Engineer: The site on this gammaproteobacterial RNA 2',3'-cyclic phosphodiesterase mixes two kinds of chemistry: a helix with exposed nonpolar side chains among polar ones, and nearby strands carrying arginines. A binder has to make up for the water it displaces from both. Ours is a nanobody, numbered sequentially rather than by an antibody scheme.

The target sequence is MKRLFFALQFSPAQQQAILTYQMQLITQYPHARIVTADNFHLTLFFLGQVDSEQEPFLLSATKKIAPIDITLTFDKLGYFAKPKIAYLAPSVVPEPLMQLQQQITQLCQQQGFEAQHPEFKPHITLLRKVDHEGPLPACLPLELRVGRFALFHSTQIAGQLRYVPLSE

The starting nanobody is QVQLVETGGGLVQPGGSLKLSCAASGSISSIDVSGWYRQAPGKQRELVATMKGDTPTYSEDSVKGRFTISRDNAKNTVYLQMNSLKPEDTAVYYCNAFFRNLDDRPYWGQGTQVTVSS

Structure prediction before any mutation:
Amino acid sequence: MKRLFFALQFSPAQQQAILTYQMQLITQYPHARIVTADNFHLTLFFLGQVDSEQEPFLLSATKKIAPIDITLTFDKLGYFAKPKIAYLAPSVVPEPLMQLQQQITQLCQQQGFEAQHPEFKPHITLLRKVDHEGPLPACLPLELRVGRFALFHSTQIAGQLRYVPLSE
Amino acid sequence: QVQLVETGGGLVQPGGSLKLSCAASGSISSIDVSGWYRQAPGKQRELVATMKGDTPTYSEDSVKGRFTISRDNAKNTVYLQMNSLKPEDTAVYYCNAFFRNLDDRPYWGQGTQVTVSS
């Protein structure tokens, strides 16, 4: 079984742009833990543990979902108290992104997977183990051209968390 | 125990140059990401430059073309070459680093003073 999720895939150049926001935010939370830049992602659907027999069906079925091609403006730094994360997010979620997420959700539900959260709150996690909501610096808007998504394997490589794309 | 130590600060005339060093020691691995920050009196600490691996990834607009971040992996040291210094560059300069396959913690130095004055 593998721990899998669907997410928007960022290019190395996009990861470097996101990294700058992480490096600015860490000054406010010097004891937090980072998400490494290679792991930056925007989750569309979390599957959890998936049987190896279901994996080919998920990959095959995702080929039926057309990628989108939009500019997404990340203009908000935020904090989720329960997971104790600080994140970068869009204030406005474009309809094509909502529709993509809904299509992926429907596909996953047809395969017997349930949504972990009732509402889609797109975000890029920058910091973990953030024990309190403190001041968040001003967020200069970051425009990223997004739309490619992949099925990711959440795994450990050399004792470190890695998100490895399974498509292609 | 991981330790970062900044050196190379000092007093310099406008237009002058300084090279700051940030040496990492202790139970460490390779540096994954490093950054230089500065804090002027009465201001918040602000990001100046960032490097991931061997690639510079960010420079603040006010220092572009004047400051260059670099590293020497054999010495576990990160540098900030500062040219054409201005009085507005006066600050305590701090480095930080994240280490590959260690613990996802930011490690900070204690800072080095740079003063640009006539």
């Amino acid at each position: 079984m593998k721990r899998l999720f669907f997410a928007l895939q960022f290019s190395p150049a996009q990861q470097q742009a996101i990294l700058t926001y992480q490096m600015q935010l860490i000054t406010q939370y010097p004891h937090a833990r980072i998400v490494t830049a290679d792991n930056f992602h925007l989750t569309l659907f979390f599957l959890g543990q998936v049987d190896s027999e279901q994996e080919p069906f998920l990959l095959s079925a995702t080929k039926k979902i057309a990628p989108i091609d939009i500019t997404l403006t990340f203009d908000k730094l935020g904090y989720f108290a329960k997971p104790k994360i600080a994140y970068l997010a869009p204030s406005v979620v474009p309809e094509p992104l909502m529709q993509l997420q809904q299509q992926i959700t429907q596909l996953c539900q047809q395969q017997g997977f349930e949504a972990q959260h009732p509402e889609f709150k797109p975000h890029i996690t920058l910091l973990r183990k953030v024990d309190h909501e403190g001041p968040l610096p001003a967020c200069l808007p970051l425009e990223l051209r997004v739309g490619r998504f992949a099925l990711f394997h959440s795994t450990q490589i050399a004792g470190q968390l890695r998100y490895v794309p399974l498509s292609e | 125990q991981v330790q970062l130590v900044e050196t190379g600060g000092g007093l310099v005339q406008p237009g002058g140059s300084l090279k700051l060093s940030c040496a990492a020691s202790g139970s460490i691995s390779s540096i994954d990401v490093s950054g230089w920050y500065r804090q002027a009196p009465g201001k918040q600490r602000e990001l100046v430059a960032t490097m991931k691996g061997d690639t510079p990834t960010y420079s603040e607009d006010s220092v572009k073309g004047r400051f260059t971040i670099s590293r020497d992996n054999a010495k576990n040291t990160v540098y900030l070459q500062m040219n054409s210094l201005k009085p507005e560059d006066t600050a305590v300069y701090y480095c930080n680093a994240f280490f590959r396959n260690l613990d996802d913690r930011p490690y900070w130095g204690q800072g080095t003073q740079v003063t640009v004055s006539s």

How do they meet?

Analyst: Every structure and binding change here comes from a computer's assessment of predicted interfaces, not from measurement. The binder's Val33, Tyr37, Leu47, Thr50 and Phe98 surround target Met23 on the helix. CDR2 reaches target Gln16, Leu19 and Thr20, while CDR3 meets Ile26, Arg33, Ile34 and Arg128.

Engineer: What does P106D in CDR3 do in the first round?

Analyst: It gives a large predicted loss. Binder Pro106 rests against target Ile26, while the aspartate variant cannot be placed reliably. Putting a charge beside a hydrocarbon side chain is probably costly, and losing the proline ring may also loosen the loop.

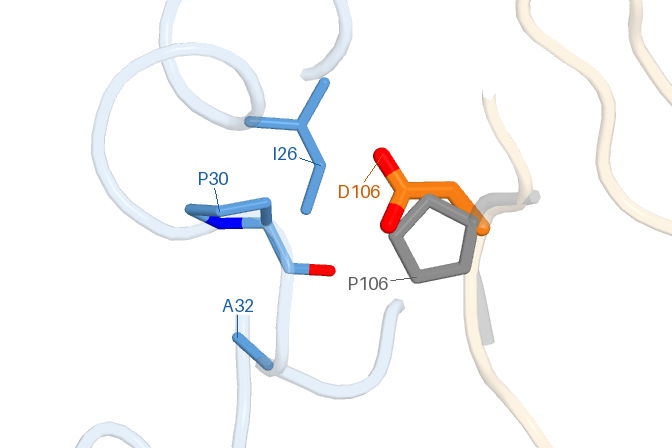
P106D is overlaid on the earlier pose near target Ile26, Pro30 and Ala32, with the old side chain gray, the new one orange and target residues blue. The close-ups each come from a single predicted structure, whose polar contacts are dashed; the discussion ignores those that don't recur across predictions.

Engineer: And F98Y, in the same loop?

Analyst: Predicted binding is much weaker. Binder Phe98 lies against target Met23 and Ile34, and with tyrosine no dependable arrangement emerges. The only addition is a hydroxyl, which suggests that this nonpolar spot lacks either room or a hydrogen-bond partner for it.

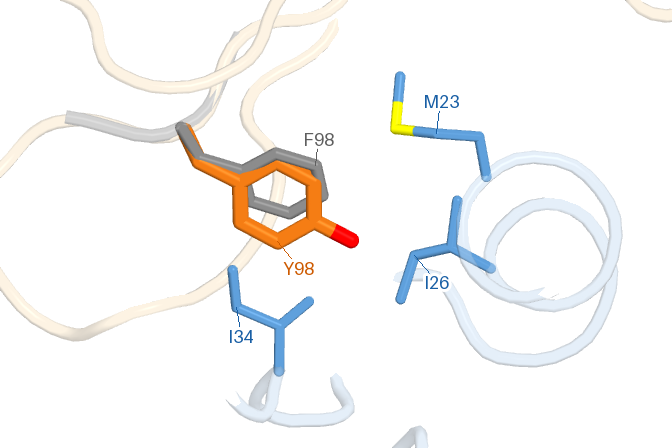
F98Y is laid onto the earlier pose beside target Met23, Ile26 and Ile34.

Engineer: What about N101S, also in CDR3?

Analyst: The modelled interaction gets far weaker. Binder Asn101 only grazes target Gln160, yet the serine variant has no trustworthy placement. So slight a contact does not explain the result, though an effect on loop shape is possible.

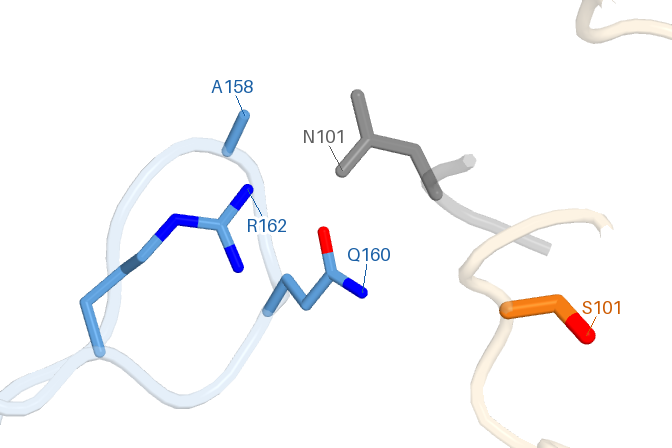
N101S is superimposed on the earlier pose with target Ala158, Gln160 and Arg162.

Engineer: How does G35D in CDR1 fare?

Analyst: It brings a large predicted loss. Binder Gly35 is just within reach of target Met23, and aspartate leaves the binding geometry uncertain. A carboxylate here might crowd the methionine or lose its water without finding a partner.

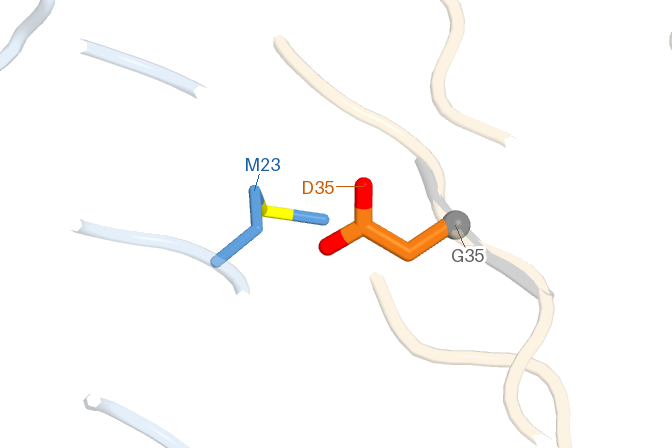
G35D is shown on the earlier pose next to target Met23.

Engineer: What happens with T50D in CDR2?

Analyst: Predicted binding is far weaker. Binder Thr50 sits against target Met23, and the variant's contacts cannot be assigned with confidence. Threonine has a methyl group to offer the methionine, so a charged replacement plausibly spoils a nonpolar fit.

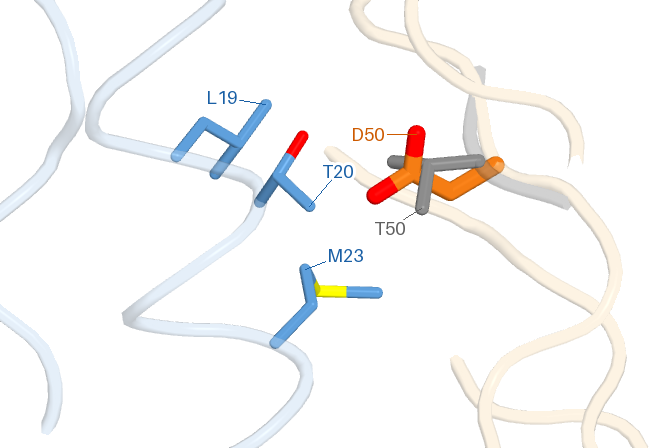
T50D is overlaid on the earlier pose by target Leu19, Thr20 and Met23.

Engineer: And S34R in CDR1?

Analyst: That is a large predicted loss. Binder Ser34 only brushes target Met23, and the arginine variant settles into no convincing complex. The long, charged side chain may disturb the binder residues around it.

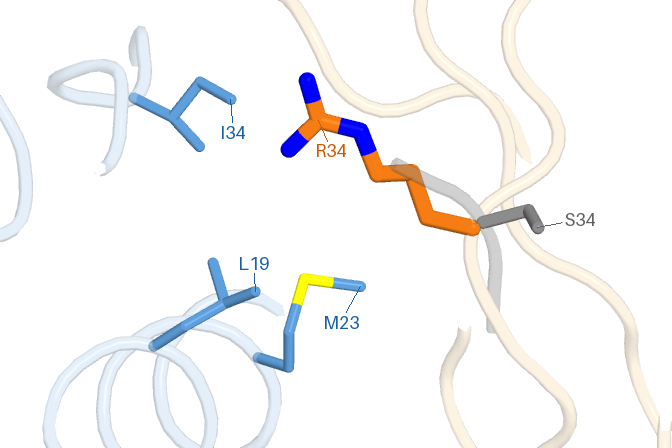
S34R appears with target Leu19, Met23 and Ile34.

Engineer: What comes of D104N in CDR3?

Analyst: The modelled interaction gets weaker. Binder Asp104 lies against target Arg33, forms a salt bridge with Arg128 and shares a backbone-to-backbone hydrogen bond with Ile34. Asparagine keeps that bond and leans on Ile34, but loses both arginine contacts. Binder Phe98 picks up target Ile26, which does not make up the difference. Since the two side chains are similar in size, the negative charge is probably what matters.

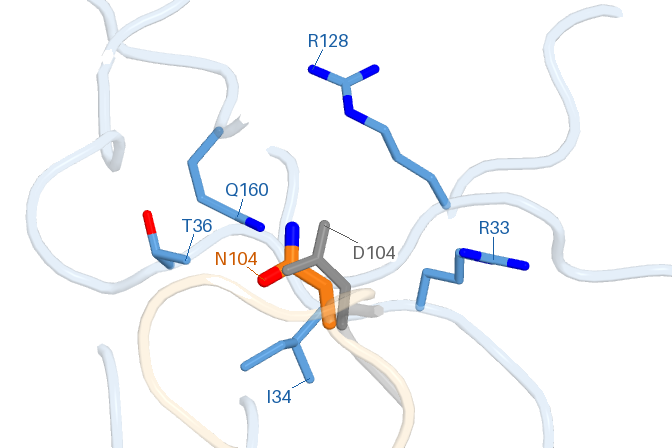
D104N is shown among target Arg33, Ile34, Thr36, Arg128 and Gln160.

Engineer: Back at binder position 35, what does G35H do?

Analyst: Predicted binding is much weaker. Glycine's marginal contact with target Met23 gives way to a complex too uncertain to interpret. Histidine is mostly neutral, so a shortage of space would explain both this and aspartate better than charge alone.

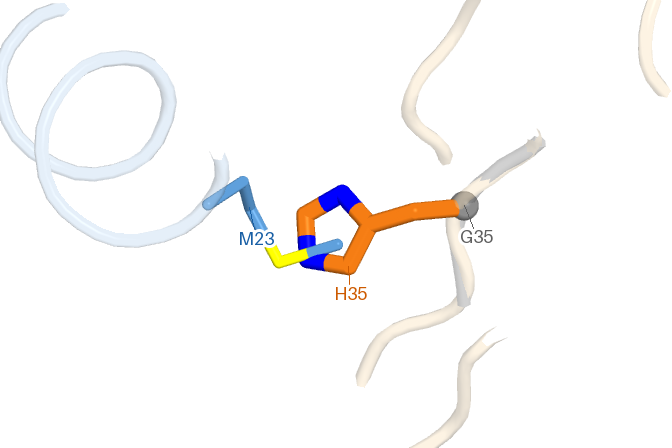
G35H is laid onto the earlier pose beside target Met23.

Engineer: How about S34D?

Analyst: The predicted loss is large. Binder Ser34 has only its faint contact with target Met23, and the aspartate variant cannot be positioned reliably. Both charges fare badly here, so the small, neutral serine may be supporting the nanobody's own structure. The target contacts alone cannot tell us.

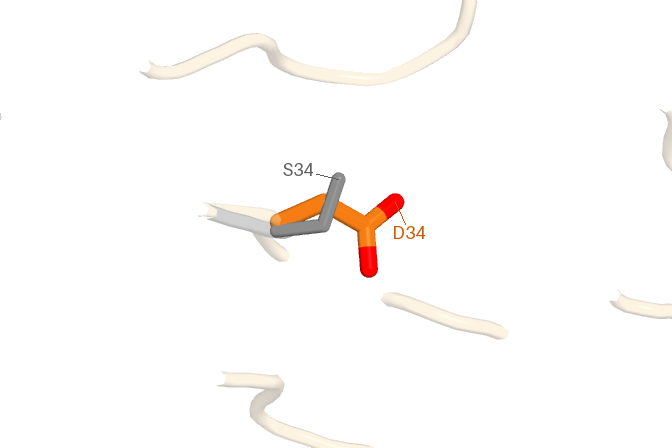
S34D is overlaid on the earlier pose, with no target residue close enough to draw.

Engineer: And G35L?

Analyst: The modelled interaction gets much weaker. Leucine could suit the target Met23 that binder Gly35 grazes, but no credible pose results. Acidic, aromatic and aliphatic replacements all lose, which suggests a need for glycine's small size or its backbone freedom.

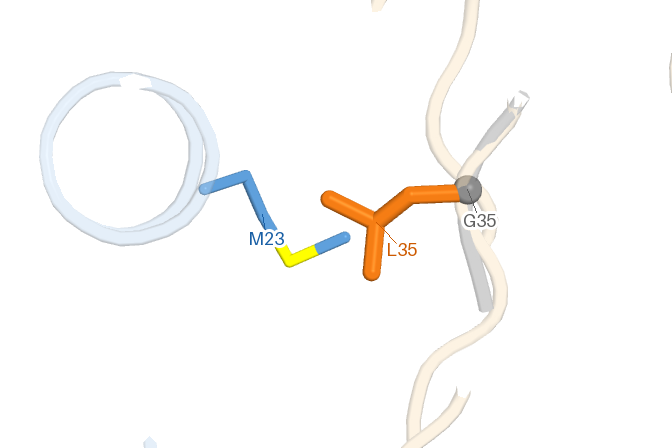
G35L is superimposed on the earlier pose near target Met23.

Engineer: What does the round with N101D show?

Analyst: A predicted gain over the starting design, so this variant becomes the current lead. Binder Asp101 brushes target Gln160 just as asparagine does, so direct contacts do not explain it. Longer-range attraction to nearby target Arg162 is one possibility. Aspartate also preserves asparagine's shape, which serine does not.

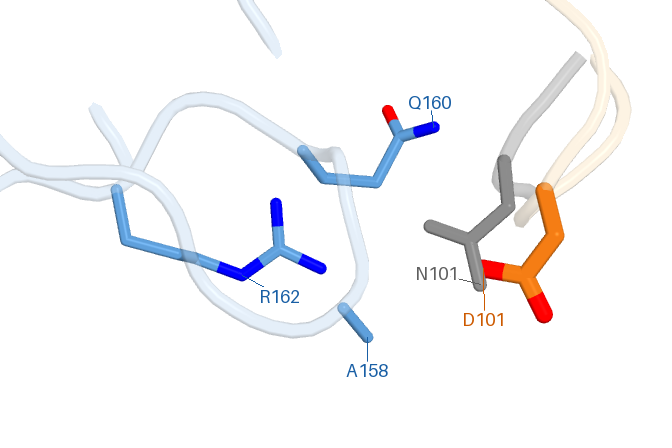
N101D appears alongside target Ala158, Gln160 and Arg162.

Engineer: With Asp101 carried forward, what does N96W in CDR3 do?

Analyst: Predicted binding is far weaker than for the current lead. Binder Asn96 lightly touches target Met23 and Ile26, and with tryptophan the placement becomes unreliable. Those neighbours are nonpolar, but the space is probably too tight for an indole ring.

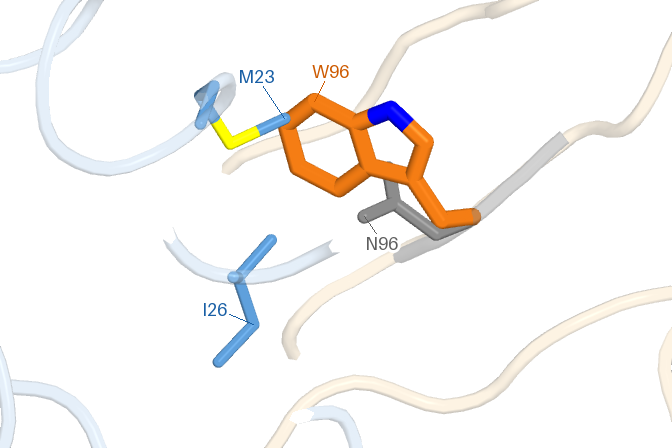
N96W is shown on the earlier pose with target Met23 and Ile26.

Engineer: And Y58T in CDR2?

Analyst: It causes a large predicted loss. Binder Tyr58 rests on target Thr20, whereas threonine makes no lasting contact with the target. Binder Thr50 also loses target Met23, and binder Pro106 loses target Ile26. The tyrosine ring may therefore help seat the whole nanobody along the helix.

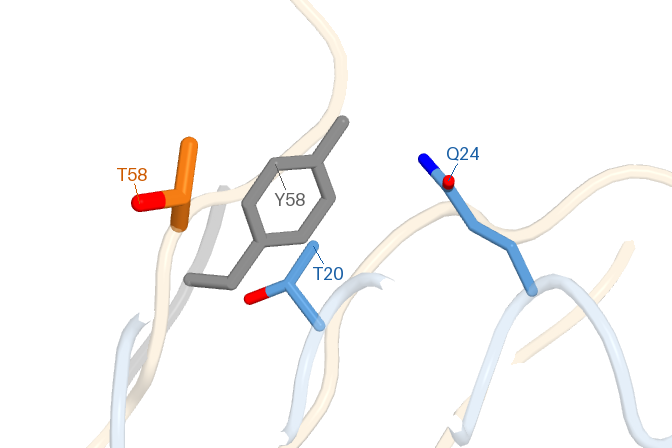
Y58T is drawn with target Thr20 and Gln24.

Engineer: What about T55E, in that same loop?

Analyst: Predicted binding is essentially unchanged, so the current lead keeps Thr55. That binder residue skims target Gln16, while glutamate finds no steady partner and probably faces solvent. The contact between binder Trp108 and target Thr27 also disappears, with no evident net cost.

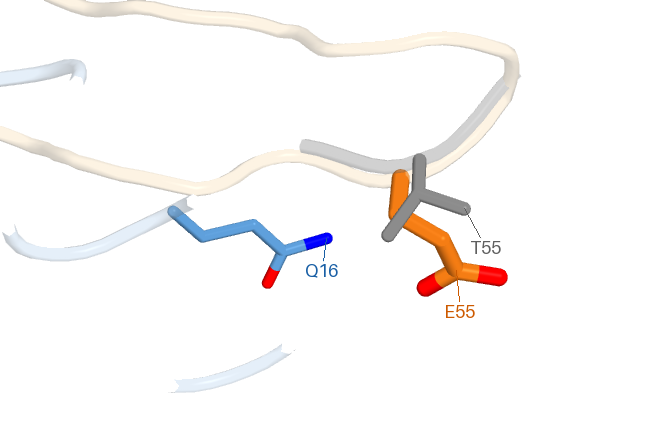
T55E is shown near target Gln16.

Engineer: How does K52L in CDR2 turn out?

Analyst: The modelled interaction gets stronger, and the replacement joins the current lead. Binder Lys52 contacts target Leu19 and Ala37. Leucine gives up Ala37 but keeps Leu19, which binder Thr50 now reaches too. A branched hydrocarbon probably covers this nonpolar patch better, without the cost of drawing a charged amine partly out of water.

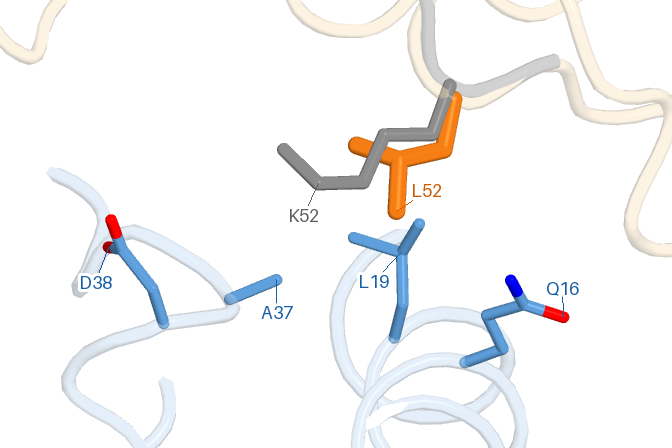
K52L appears with target Gln16, Leu19, Ala37 and Asp38.

Engineer: Which design comes out best overall?

Analyst: The one carrying K52L+N101D, with a large predicted gain over the start and a confidently modelled interface. In it, binder Gln44 also hydrogen-bonds to target Gln28, binder Arg45 meets target Thr27, and binder Trp108 lies against target Ile26 instead of Thr27.

Its sequence is QVQLVETGGGLVQPGGSLKLSCAASGSISSIDVSGWYRQAPGKQRELVATMLGDTPTYSEDSVKGRFTISRDNAKNTVYLQMNSLKPEDTAVYYCNAFFRDLDDRPYWGQGTQVTVSS

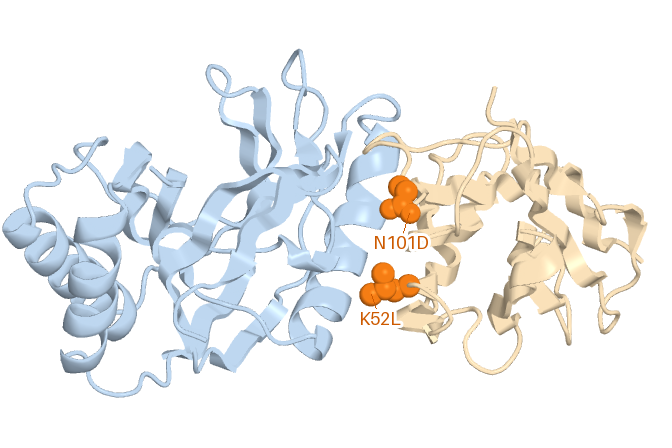
The whole final complex shows the target in pale blue and the binder in pale orange, with the side chains of K52L+N101D as orange spheres.

Engineer: So what does this target want from a binder?

Analyst: The predictions favor a close-fitting, uncharged surface over target Leu19, Met23 and Ile26. On the binder that means Leu52, Thr50, Phe98 and Pro106, with the large Tyr58 reaching target Thr20. Binder Val33, Leu47 and Tyr37, which hydrogen-bonds to the backbone of target Met23, complete that surface, although no replacement tests them.

Toward the target's arginines, the predictions favor acidic side chains in CDR3: Asp104 for its salt bridge to target Arg128, and Asp101 for less certain reasons. They argue against aspartate at binder positions 50 and 106, a charge of either sign at 34, serine at 101 and shortening Tyr58 to threonine. They also discourage extra bulk around target Met23, so binder Gly35 is best left bare, Asn96 modest in size and Phe98 without a hydroxyl.